Nanobody mutations at the surface of a DUF6314 domain-containing protein

The target is a DUF6314 domain-containing protein from Pseudooceanicola, possibly one domain of it: MNLNDFEGIWALERQVSNAIGPDAVFAGHARFVQDEEGLILTEEGRMTIEGQVPMQGVRQYLWRQEGADIVVLFDDGRFFHRFHPDGTPEAGHDCAPDVYQVAYDFTAWPVWTARWQVVGPRKDYLMTSRYTRA

The binder is a nanobody of 117 residues, and this is the starting design: QVQLQESGGGLVQAGGSLRLSCKASGIIIFNAKMTWYRQAPGKERELVALILADGTRMTVDSVKGRFTISRDNVQNTVYLEMNNLKPEDTAVYYCNARAYPEKPDYWGQGTQVTVSS

Predicted starting complex, target first:
């Protein structure tokens, strides 16, 4: 697969399993839209954190093709991580004092998942996201 | 010493707009959860909007589509863009920062927003 295979709208379901804080669920959509350099990913939906009122949440990343890899940038252009869009790639990002690790699974395309593990002095959570064509 | 200084409040007519600022010193806002709260007279302080370290922005239903939280990491400042203001939005608005759970939250002094009919 390459960057263009992601374009369009995906239903997004996300679960946060938190060892030292509240669990959360998210339901919404991921939209990949072309810009001049690749795709803009916008995730938007409803976040329900255990013990809190539901809120509307939005997050943006920039996705770029670099050879056979996809490079993911924060919305301000800072580097986040990179991966090969095939099989079950893994990547990491150090955001001191926290460490972010992701495992993607593309083996059931067009259904795909991202599993984030975030560990730091006061963070210890697993975030699983499932993307299906909308 | 951590300090949060809110500004940008004032008197505005219903339907108007304001931009609140929260300038931080002694803490790097990029690594923190930054939250706007408000408190009207005789009411409990309530959450309005927050921005997480990963850039996720969240808003409560009562201000959805009207208020937007953002940040400027260079100026170490968090903003609340308030549009289509209603008399119900009248309150003191407080900036809150949490970087680590083992340290207390940091609070600003608040800035008054008054929306007249």
């Amino acid at each position: 697969m390459n960057l263009n295979d992601f374009e369009g709208i995906w239903a997004l379901e996300r679960q946060v399993s938190n060892a030292i804080g509240p669990d959360a669920v998210f339901a919404g959509h991921a939209r990949f839209v072309q810009d001049e350099e690749g795709l803009i990913l916008t995730e938007e939906g409803r976040m329900t954190i255990e013990g809190q009122v539901p809120m509307q949440g939005v997050r943006q990343y920039l996705w770029r093709q670099e050879g056979a890899d996809i490079v993911v940038l924060f919305d301000d252009g800072r580097f986040f991580h990179r991966f090969h869009p095939d099989g079950t790639p893994e990547a990491g990002h150090d955001c001191a004092p926290d460490v972010y690790q992701v495992a993607y699974d593309f083996t059931a395309w067009p259904v795909w998942t991202a599993r984030w593990q975030v560990v730091g002095p006061r963070k210890d959570y697993l975030m699983t996201s499932r993307y299906t064509r909308a | 010493q951590v300090q949060l200084q809110e500004s940008g409040g004032g008197l505005v007519q219903a339907g108007g707009s304001l931009r609140l600022s929260c300038k931080a010193s002694g803490i790097i806002i990029f690594n923190a959860k930054m939250t706007w709260y408000r408190q009207a007279p005789g009411k409990e302080r309530e959450l309005v909007a927050l921005i997480l370290a990963d850039g996720t922005r969240m808003t409560v239903d009562s201000v959805k589509g009207r208020f937007t939280i953002s940040r400027d990491n260079v100026q170490n400042t968090v903003y609340l863009e308030m549009n289509n203001l209603k008399p119900e939005d009248t309150a003191v608005y407080y900036c809150n920062a949490r970087a680590y759970p083992e340290k207390p939250d940091y609070w600003g002094q608040g800035t008054q927003v008054t929306v007249s009919s």

Residues are numbered sequentially along each chain, so the nanobody numbers follow no antibody scheme. No binding was measured for anything below; the structures, the contacts and the effects on binding are all computed predictions.

The site on the target is mostly strand, including R46, M47, M55 and the run from Q56 to Y61, bordered by loops that hold V53, P54, D75, D76, R78, P97 and R122. It offers greasy patches (M47, M55, V58), several positive charges (R46, R59, R78, R122) and a few acids. In the starting design, the binder's CDR2 does most of the work. L50 and M58 rest against the target's M55, D54 forms a salt bridge with R59, and the backbones of R57 and T59 hydrogen-bond with those of V58 and Q56. Just past CDR2, D61 pairs with R46. F30 in CDR1 lies against R78, while Y100, P101 and E102 in CDR3 sit around R122.

Each variant below is compared with the template, meaning the best design so far. The first template is the starting design.

Take A to S at position 99, in CDR3. The alanine has no steady contact with the target. Would the binder bind better or worse after this mutation?

Prediction: Neither; it should be similar, and the template stays as it was. S99 has no steady contact either. The small change from a methyl to a hydroxyl group happens away from the target, which probably explains the flat result.

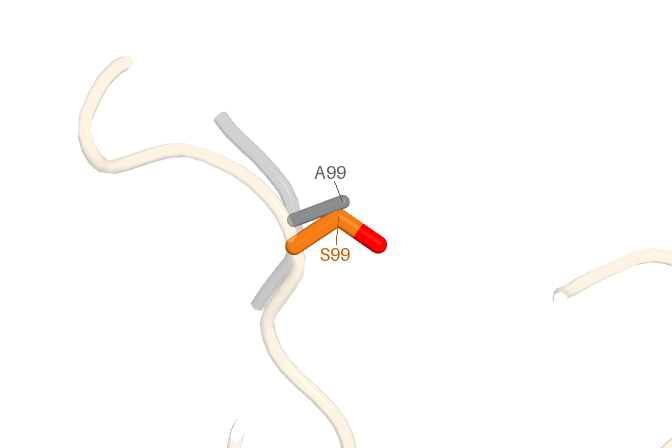
A to S at position 99, with the old side chain gray and the new one orange; no target residue (blue) is close enough to be drawn. Throughout, dashed lines are the polar contacts of just the one model drawn; the text goes by what most predictions agree on, which may be fewer bonds.

Next come two mutations together: F to I at position 30 in CDR1, and P to A at position 101 in CDR3. F30 lies against the target's R78, and P101 against its R122. I'm curious whether this pair leaves the target bound more firmly than the template does.

Prediction: Yes, more firmly, and the variant becomes the new template. The contacts don't explain why: I30 and A101 only graze the arginines their predecessors covered, and the one gain is T56 of the binder settling against R59. Nor can the benefit be divided between the two mutations.

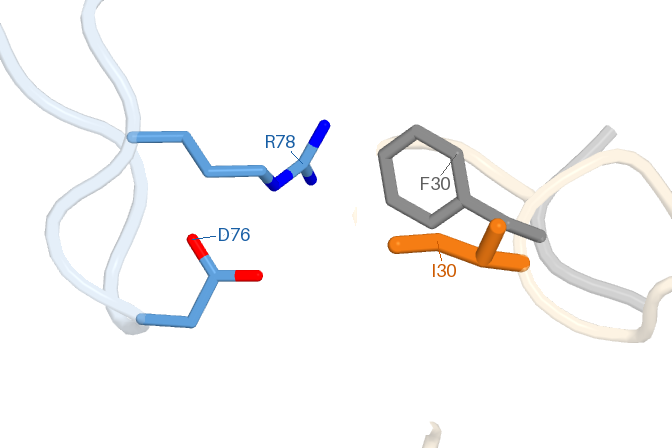
F to I at position 30, drawn with the target's D76 and R78.

Now M to I at position 58, in CDR2. The methionine sits against the target's M47 and M55. Relative to the template, would this mutation be expected to raise or lower binding?

Prediction: Lower it, most likely; the template is kept. I58 still meets M47 and M55, and nearby V60 and D61 even gain contacts with V53 and P54, so the contact list doesn't account for the loss. One possible reason is shape, since isoleucine branches right beside the backbone and methionine does not.

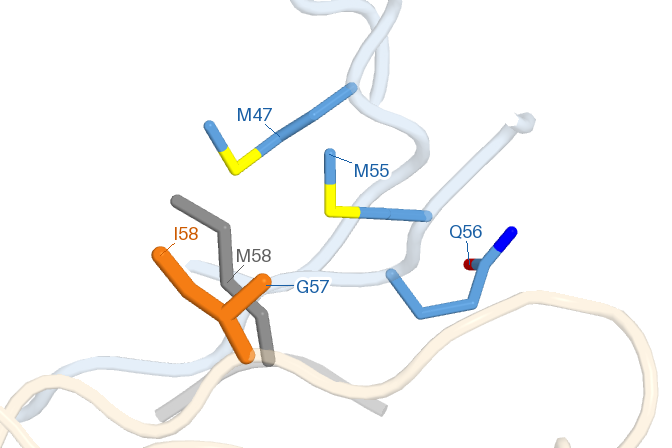
M to I at position 58, drawn with the target's M47, M55, Q56 and G57.

Consider D to E at position 54 in CDR2 together with E to D at position 102 in CDR3. D54 holds a salt bridge with the target's R59 and touches F74, while E102 only skims R122. Would one anticipate this variant to bind the target less well than the template?

Prediction: No, comparable binding is anticipated, so the template stays. E54 loses the salt bridge and merely brushes R59, Y61 and F74, whereas D102 gains one with R122. One charge pair fades as another forms, and the two effects may cancel.

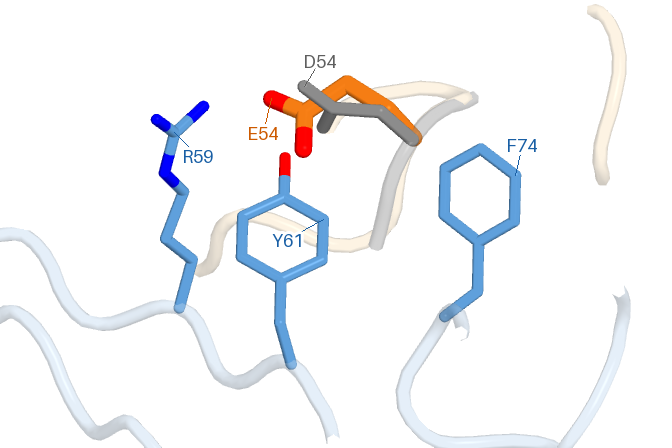
D to E at position 54, drawn with the target's R59, Y61 and F74.

Two mutations again: T to M at position 56 in CDR2, and A to S at position 99 in CDR3. T56 rests against the target's R59, and A99 has no steady contact. Does the pair make this binder stickier to the target?

Prediction: Yes, stickier, and both mutations enter the template. M56 spreads over F26, G57, V58 and R59, while S99 still touches nothing steadily. The long, greasy methionine likely suits this partly greasy patch. Serine at 99 made little difference by itself on an earlier template, which points towards position 56 without proving it.

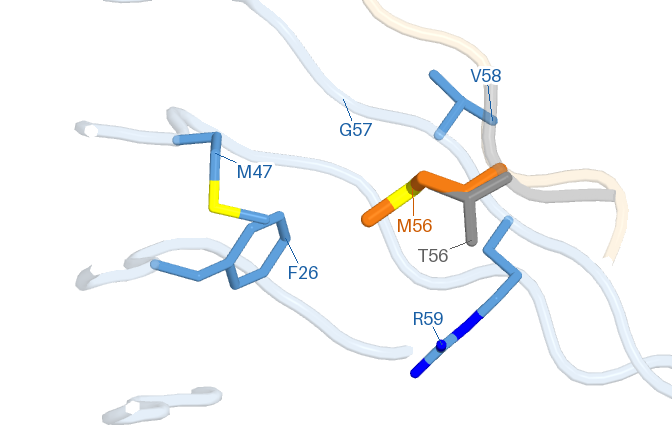
T to M at position 56, drawn with the target's F26, M47, G57, V58 and R59.

Suppose someone swapped in R to H at position 57 and M to W at position 58, neighbors in CDR2. R57 hydrogen-bonds through its backbone to the backbone of the target's V58, and M58 rests against M47 and M55. Would that be an upgrade for binding?

Prediction: No, a large downgrade; the template is unchanged. The model can't place either new residue reliably, so there are no contacts to compare. Tryptophan's bulk may be too much for the space methionine filled, but the variant doesn't separate the two mutations.

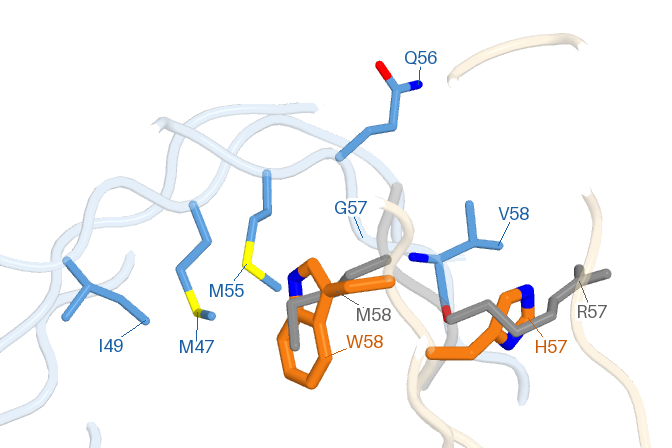
M to W at position 58 and R to H at position 57, drawn with the target's M47, I49, M55, Q56, G57 and V58.

Return to position 56, this time with M to D alone. The methionine covers the target's F26, G57, V58 and R59. Would the binder bind better or worse after this mutation?

Prediction: Much worse, apparently, and the template stays. D56 reaches only R59. Elsewhere, the binder's D54 loses its salt bridge with that same R59, and A101 leaves R122. A short, charged side chain is probably a poor replacement for a greasy one beside F26 and V58.

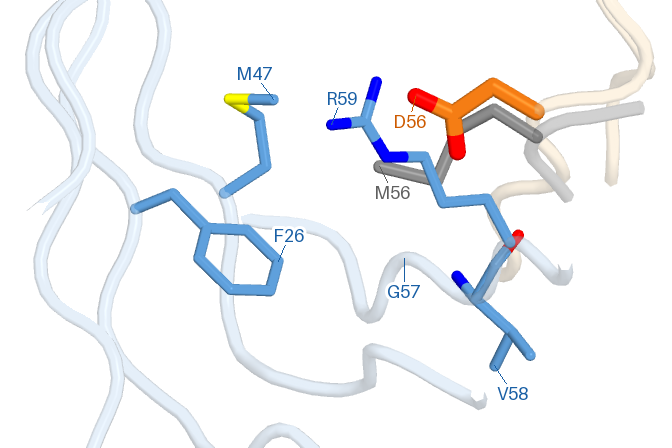
M to D at position 56, drawn with the target's F26, M47, G57, V58 and R59.

Now D to E at position 54 is joined by R to K at position 57. D54 pairs with the target's R59, and R57 makes its backbone hydrogen bond with V58. I'd like to know whether this pair leaves the target bound more firmly than the template does.

Prediction: No, less firmly; the template is kept. K57 retains the backbone bond and touches V58, but E54 now pairs with the target's K123 instead of R59. The binder's Y100 also meets K123, while M56 loses V58 and A101 loses R122. Glutamate's extra length may let it drift to the other partner, though lysine's share of the loss is unknown.

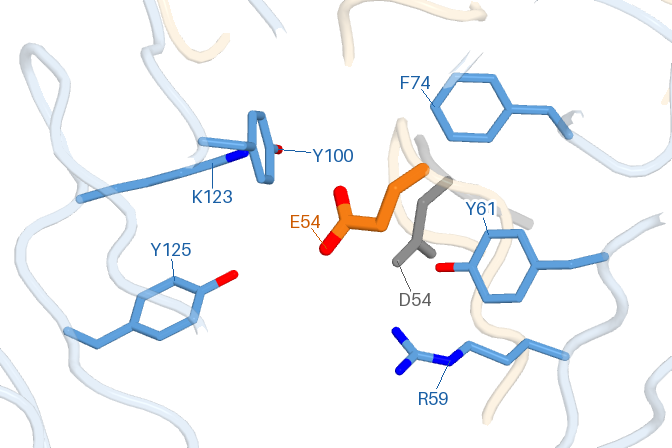
D to E at position 54, drawn with the target's R59, Y61, F74, Y100, K123 and Y125.

Here is G to V at position 55, in CDR2. The glycine does little more than graze the target's V58. Relative to the template, would this mutation be expected to raise or lower binding?

Prediction: Lower it, most likely, so the template stands. V55 brushes six residues (V58, R59, Q60, Y61, F74 and D75) but settles firmly on none, and A101 loses its contact with R122. The added bulk seems to bring little in return.

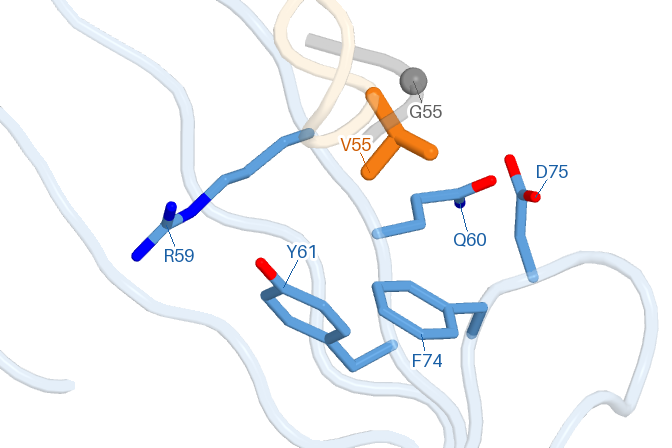
G to V at position 55, drawn with the target's R59, Q60, Y61, F74 and D75.

Consider D to P at position 54 with R to Y at position 57. The aspartate provides the salt bridge to the target's R59, and the arginine provides the backbone hydrogen bond to V58. Would one anticipate this variant to bind the target less well than the template?

Prediction: Yes, far weaker binding is anticipated, and the template stays. Neither new residue can be placed reliably. Proline has no charge to offer R59, which may be part of the problem, but the tyrosine changed at the same time.

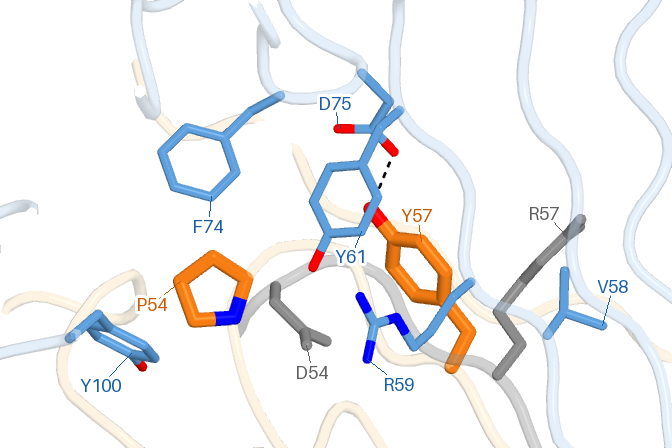
R to Y at position 57 and D to P at position 54, drawn with the target's V58, R59, Y61, F74, D75 and Y100.

The next variant has R to Y at position 57 alone. The old contact is again the backbone hydrogen bond with the target's V58. Does this mutation make the binder stickier to the target?

Prediction: No, less sticky; the template is kept. Y57 preserves the backbone bond and rests against V58, and M58 gains G57, but M56 loses V58. Tyrosine also gives up arginine's positive charge near the target's D75, a plausible cost. The drop is smaller than when proline at 54 came too, which suggests that the proline does harm of its own.

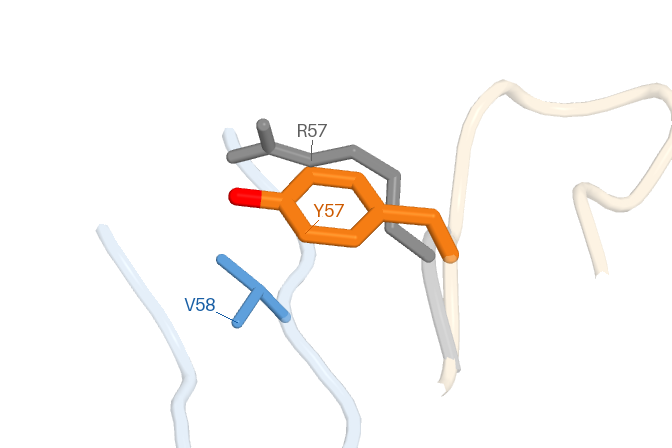
R to Y at position 57, drawn with the target's V58.

Suppose someone swapped in D to W at position 54 and M to L at position 56. D54 pairs with the target's R59, and M56 covers F26, G57, V58 and R59. Would that be an upgrade for binding?

Prediction: No, a large downgrade, and the template remains. Neither new side chain gets a dependable position in the model. Tryptophan can't replace the lost negative charge, a likely contributor, but the effect of leucine at 56 can't be read from this pair.

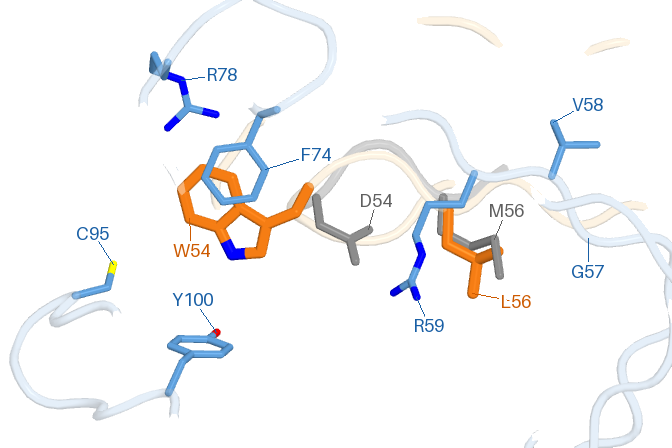
M to L at position 56 and D to W at position 54, drawn with the target's G57, V58, R59, F74, R78, C95 and Y100.

The same two positions now both become tyrosine: D to Y at position 54 and M to Y at position 56. The old contacts are the salt bridge to the target's R59 and the cover over F26, G57, V58 and R59. Would the binder bind better or worse after these mutations?

Prediction: Far worse, apparently; the template stays. Y56 is well occupied, hydrogen-bonding to R14 and E43 and lying against F26, M47, G57, V58 and R59. Y54 only skims R59, and A101 loses R122. The missing acid at 54 may outweigh the new contacts at 56, even though the binder's R71 no longer crowds the like-charged R78.

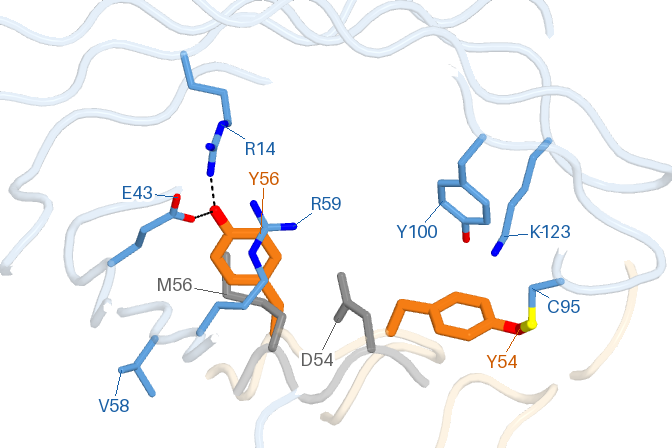
M to Y at position 56 and D to Y at position 54, drawn with the target's R14, E43, V58, R59, C95, Y100 and K123.

In CDR3, take R to Q at position 98 with A to E at position 101. R98 sits near the target's R122, positive against positive, and A101 rests against the same R122. Does this pair leave the target bound more firmly than the template does?

Prediction: No, just as firmly, so the template is unchanged. Q98 now lies against R122, E101 only skims it, and the binder's Y100 gains K123. Removing a like charge and adding an acid might be expected to help near an arginine, yet no gain appears, and the contacts don't say why.

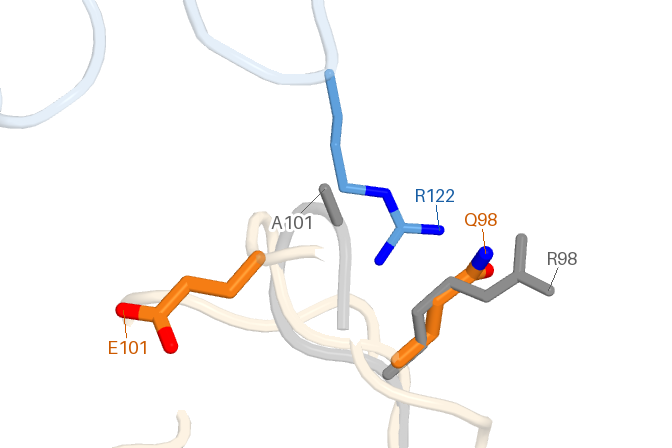
A to E at position 101 and R to Q at position 98, drawn with the target's R122.

Two isoleucines in CDR2 come next: L to I at position 50 and M to I at position 56. L50 sits against the target's M55, and M56 covers F26, G57, V58 and R59. Relative to the template, would they be expected to raise or lower binding?

Prediction: Lower it, most likely; the template is kept. I50 holds on to M55, but I56 keeps only R59. M58 gains I49, while D54 loses its salt bridge and A101 its contact with R122. Isoleucine is shorter than methionine, which may be why it covers less at 56, though the two mutations aren't separated.

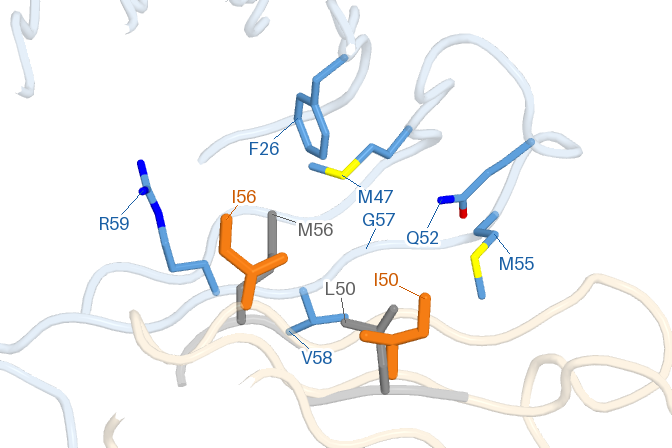
M to I at position 56 and L to I at position 50, drawn with the target's F26, M47, Q52, M55, G57, V58 and R59.

Back to position 58, with M to L alone. The methionine rests against the target's M47 and M55. Would one anticipate this variant to bind the target less well than the template?

Prediction: No; better binding is anticipated, and L58 joins the template. The contacts are the same two residues, so they don't explain the gain. Leucine is less flexible than methionine and branches farther from the backbone than isoleucine, a combination that may suit this spot.

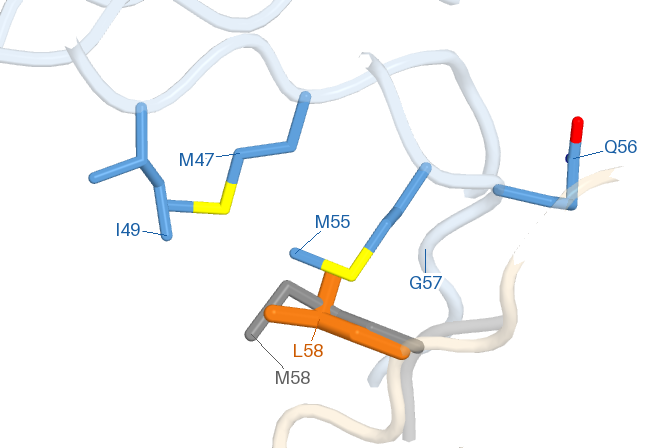
M to L at position 58, drawn with the target's M47, I49, M55, Q56 and G57.

Finally, L to I at position 58 is paired with Y to H at position 100 in CDR3. L58 sits against the target's M47 and M55, and the binder's Y100 lightly touches P97, P121 and R122. Does this pair make the binder stickier to the target?

Prediction: No, less sticky, and the template stays. I58 keeps M47 and M55, and H100 rests against R122, but L50 loses M55. Isoleucine at 58 also did worse alone, so it may account for some of the drop; histidine's part is unknown.

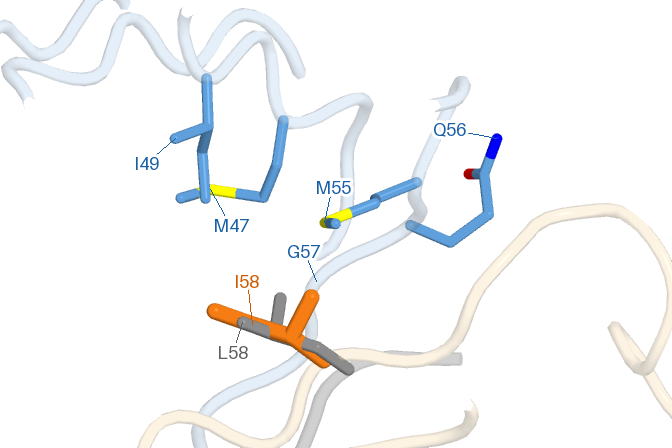
L to I at position 58, drawn with the target's M47, I49, M55, Q56 and G57.

The last template is therefore the overall best. It carries F30I, T56M, M58L, A99S and P101A, and is predicted to bind far better than the starting design: QVQLQESGGGLVQAGGSLRLSCKASGIIIINAKMTWYRQAPGKERELVALILADGMRLTVDSVKGRFTISRDNVQNTVYLEMNNLKPEDTAVYYCNARSYAEKPDYWGQGTQVTVSS

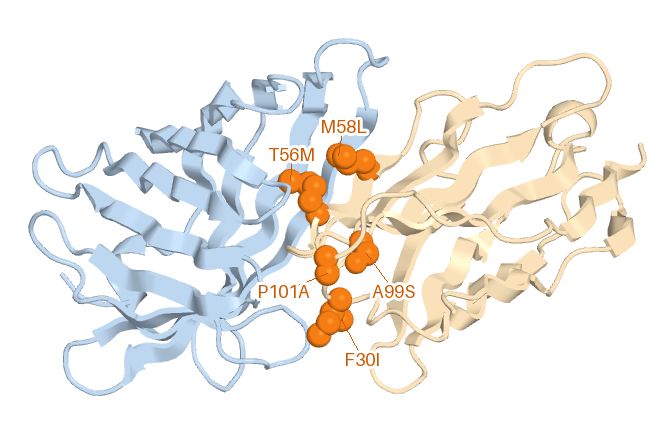
The whole final complex, with the target pale blue, the binder pale orange, and the side chains that differ from the start shown as orange spheres.

What does this target want from a binder? The predictions favor a CDR2 that combines greasy side chains with well-placed charges. At 56 they favor a long, greasy methionine over F26, G57, V58 and R59. Aspartate there is the clearest thing to avoid, while leucine, isoleucine and tyrosine fared badly only alongside other mutations. At 58 they favor leucine over methionine, and methionine over isoleucine, against M47 and M55. Tryptophan there was tried only with a second change.

At 54, an aspartate facing R59 looks valuable. Proline, tryptophan and tyrosine all came with large predicted losses, though always in pairs, and glutamate gave mixed results. At 57, arginine is favored over tyrosine; its backbone bonds to V58, and in the final model its side chain also pairs with D75. Glycine is the better choice at 55, where valine's bulk doesn't pay. Leucine at 50 meets M55 and is reasonable to keep, though its replacement was never tested alone.

Several supports went untested: the backbone bond from T59 to Q56, the salt bridge from D61 to R46, and the contact of K64 with Q56. Keeping them is the cautious choice. CDR3 near R122 seems more forgiving, since several changes there left predicted binding about level. The gain from I30 and A101 belongs to the pair until each is tried alone.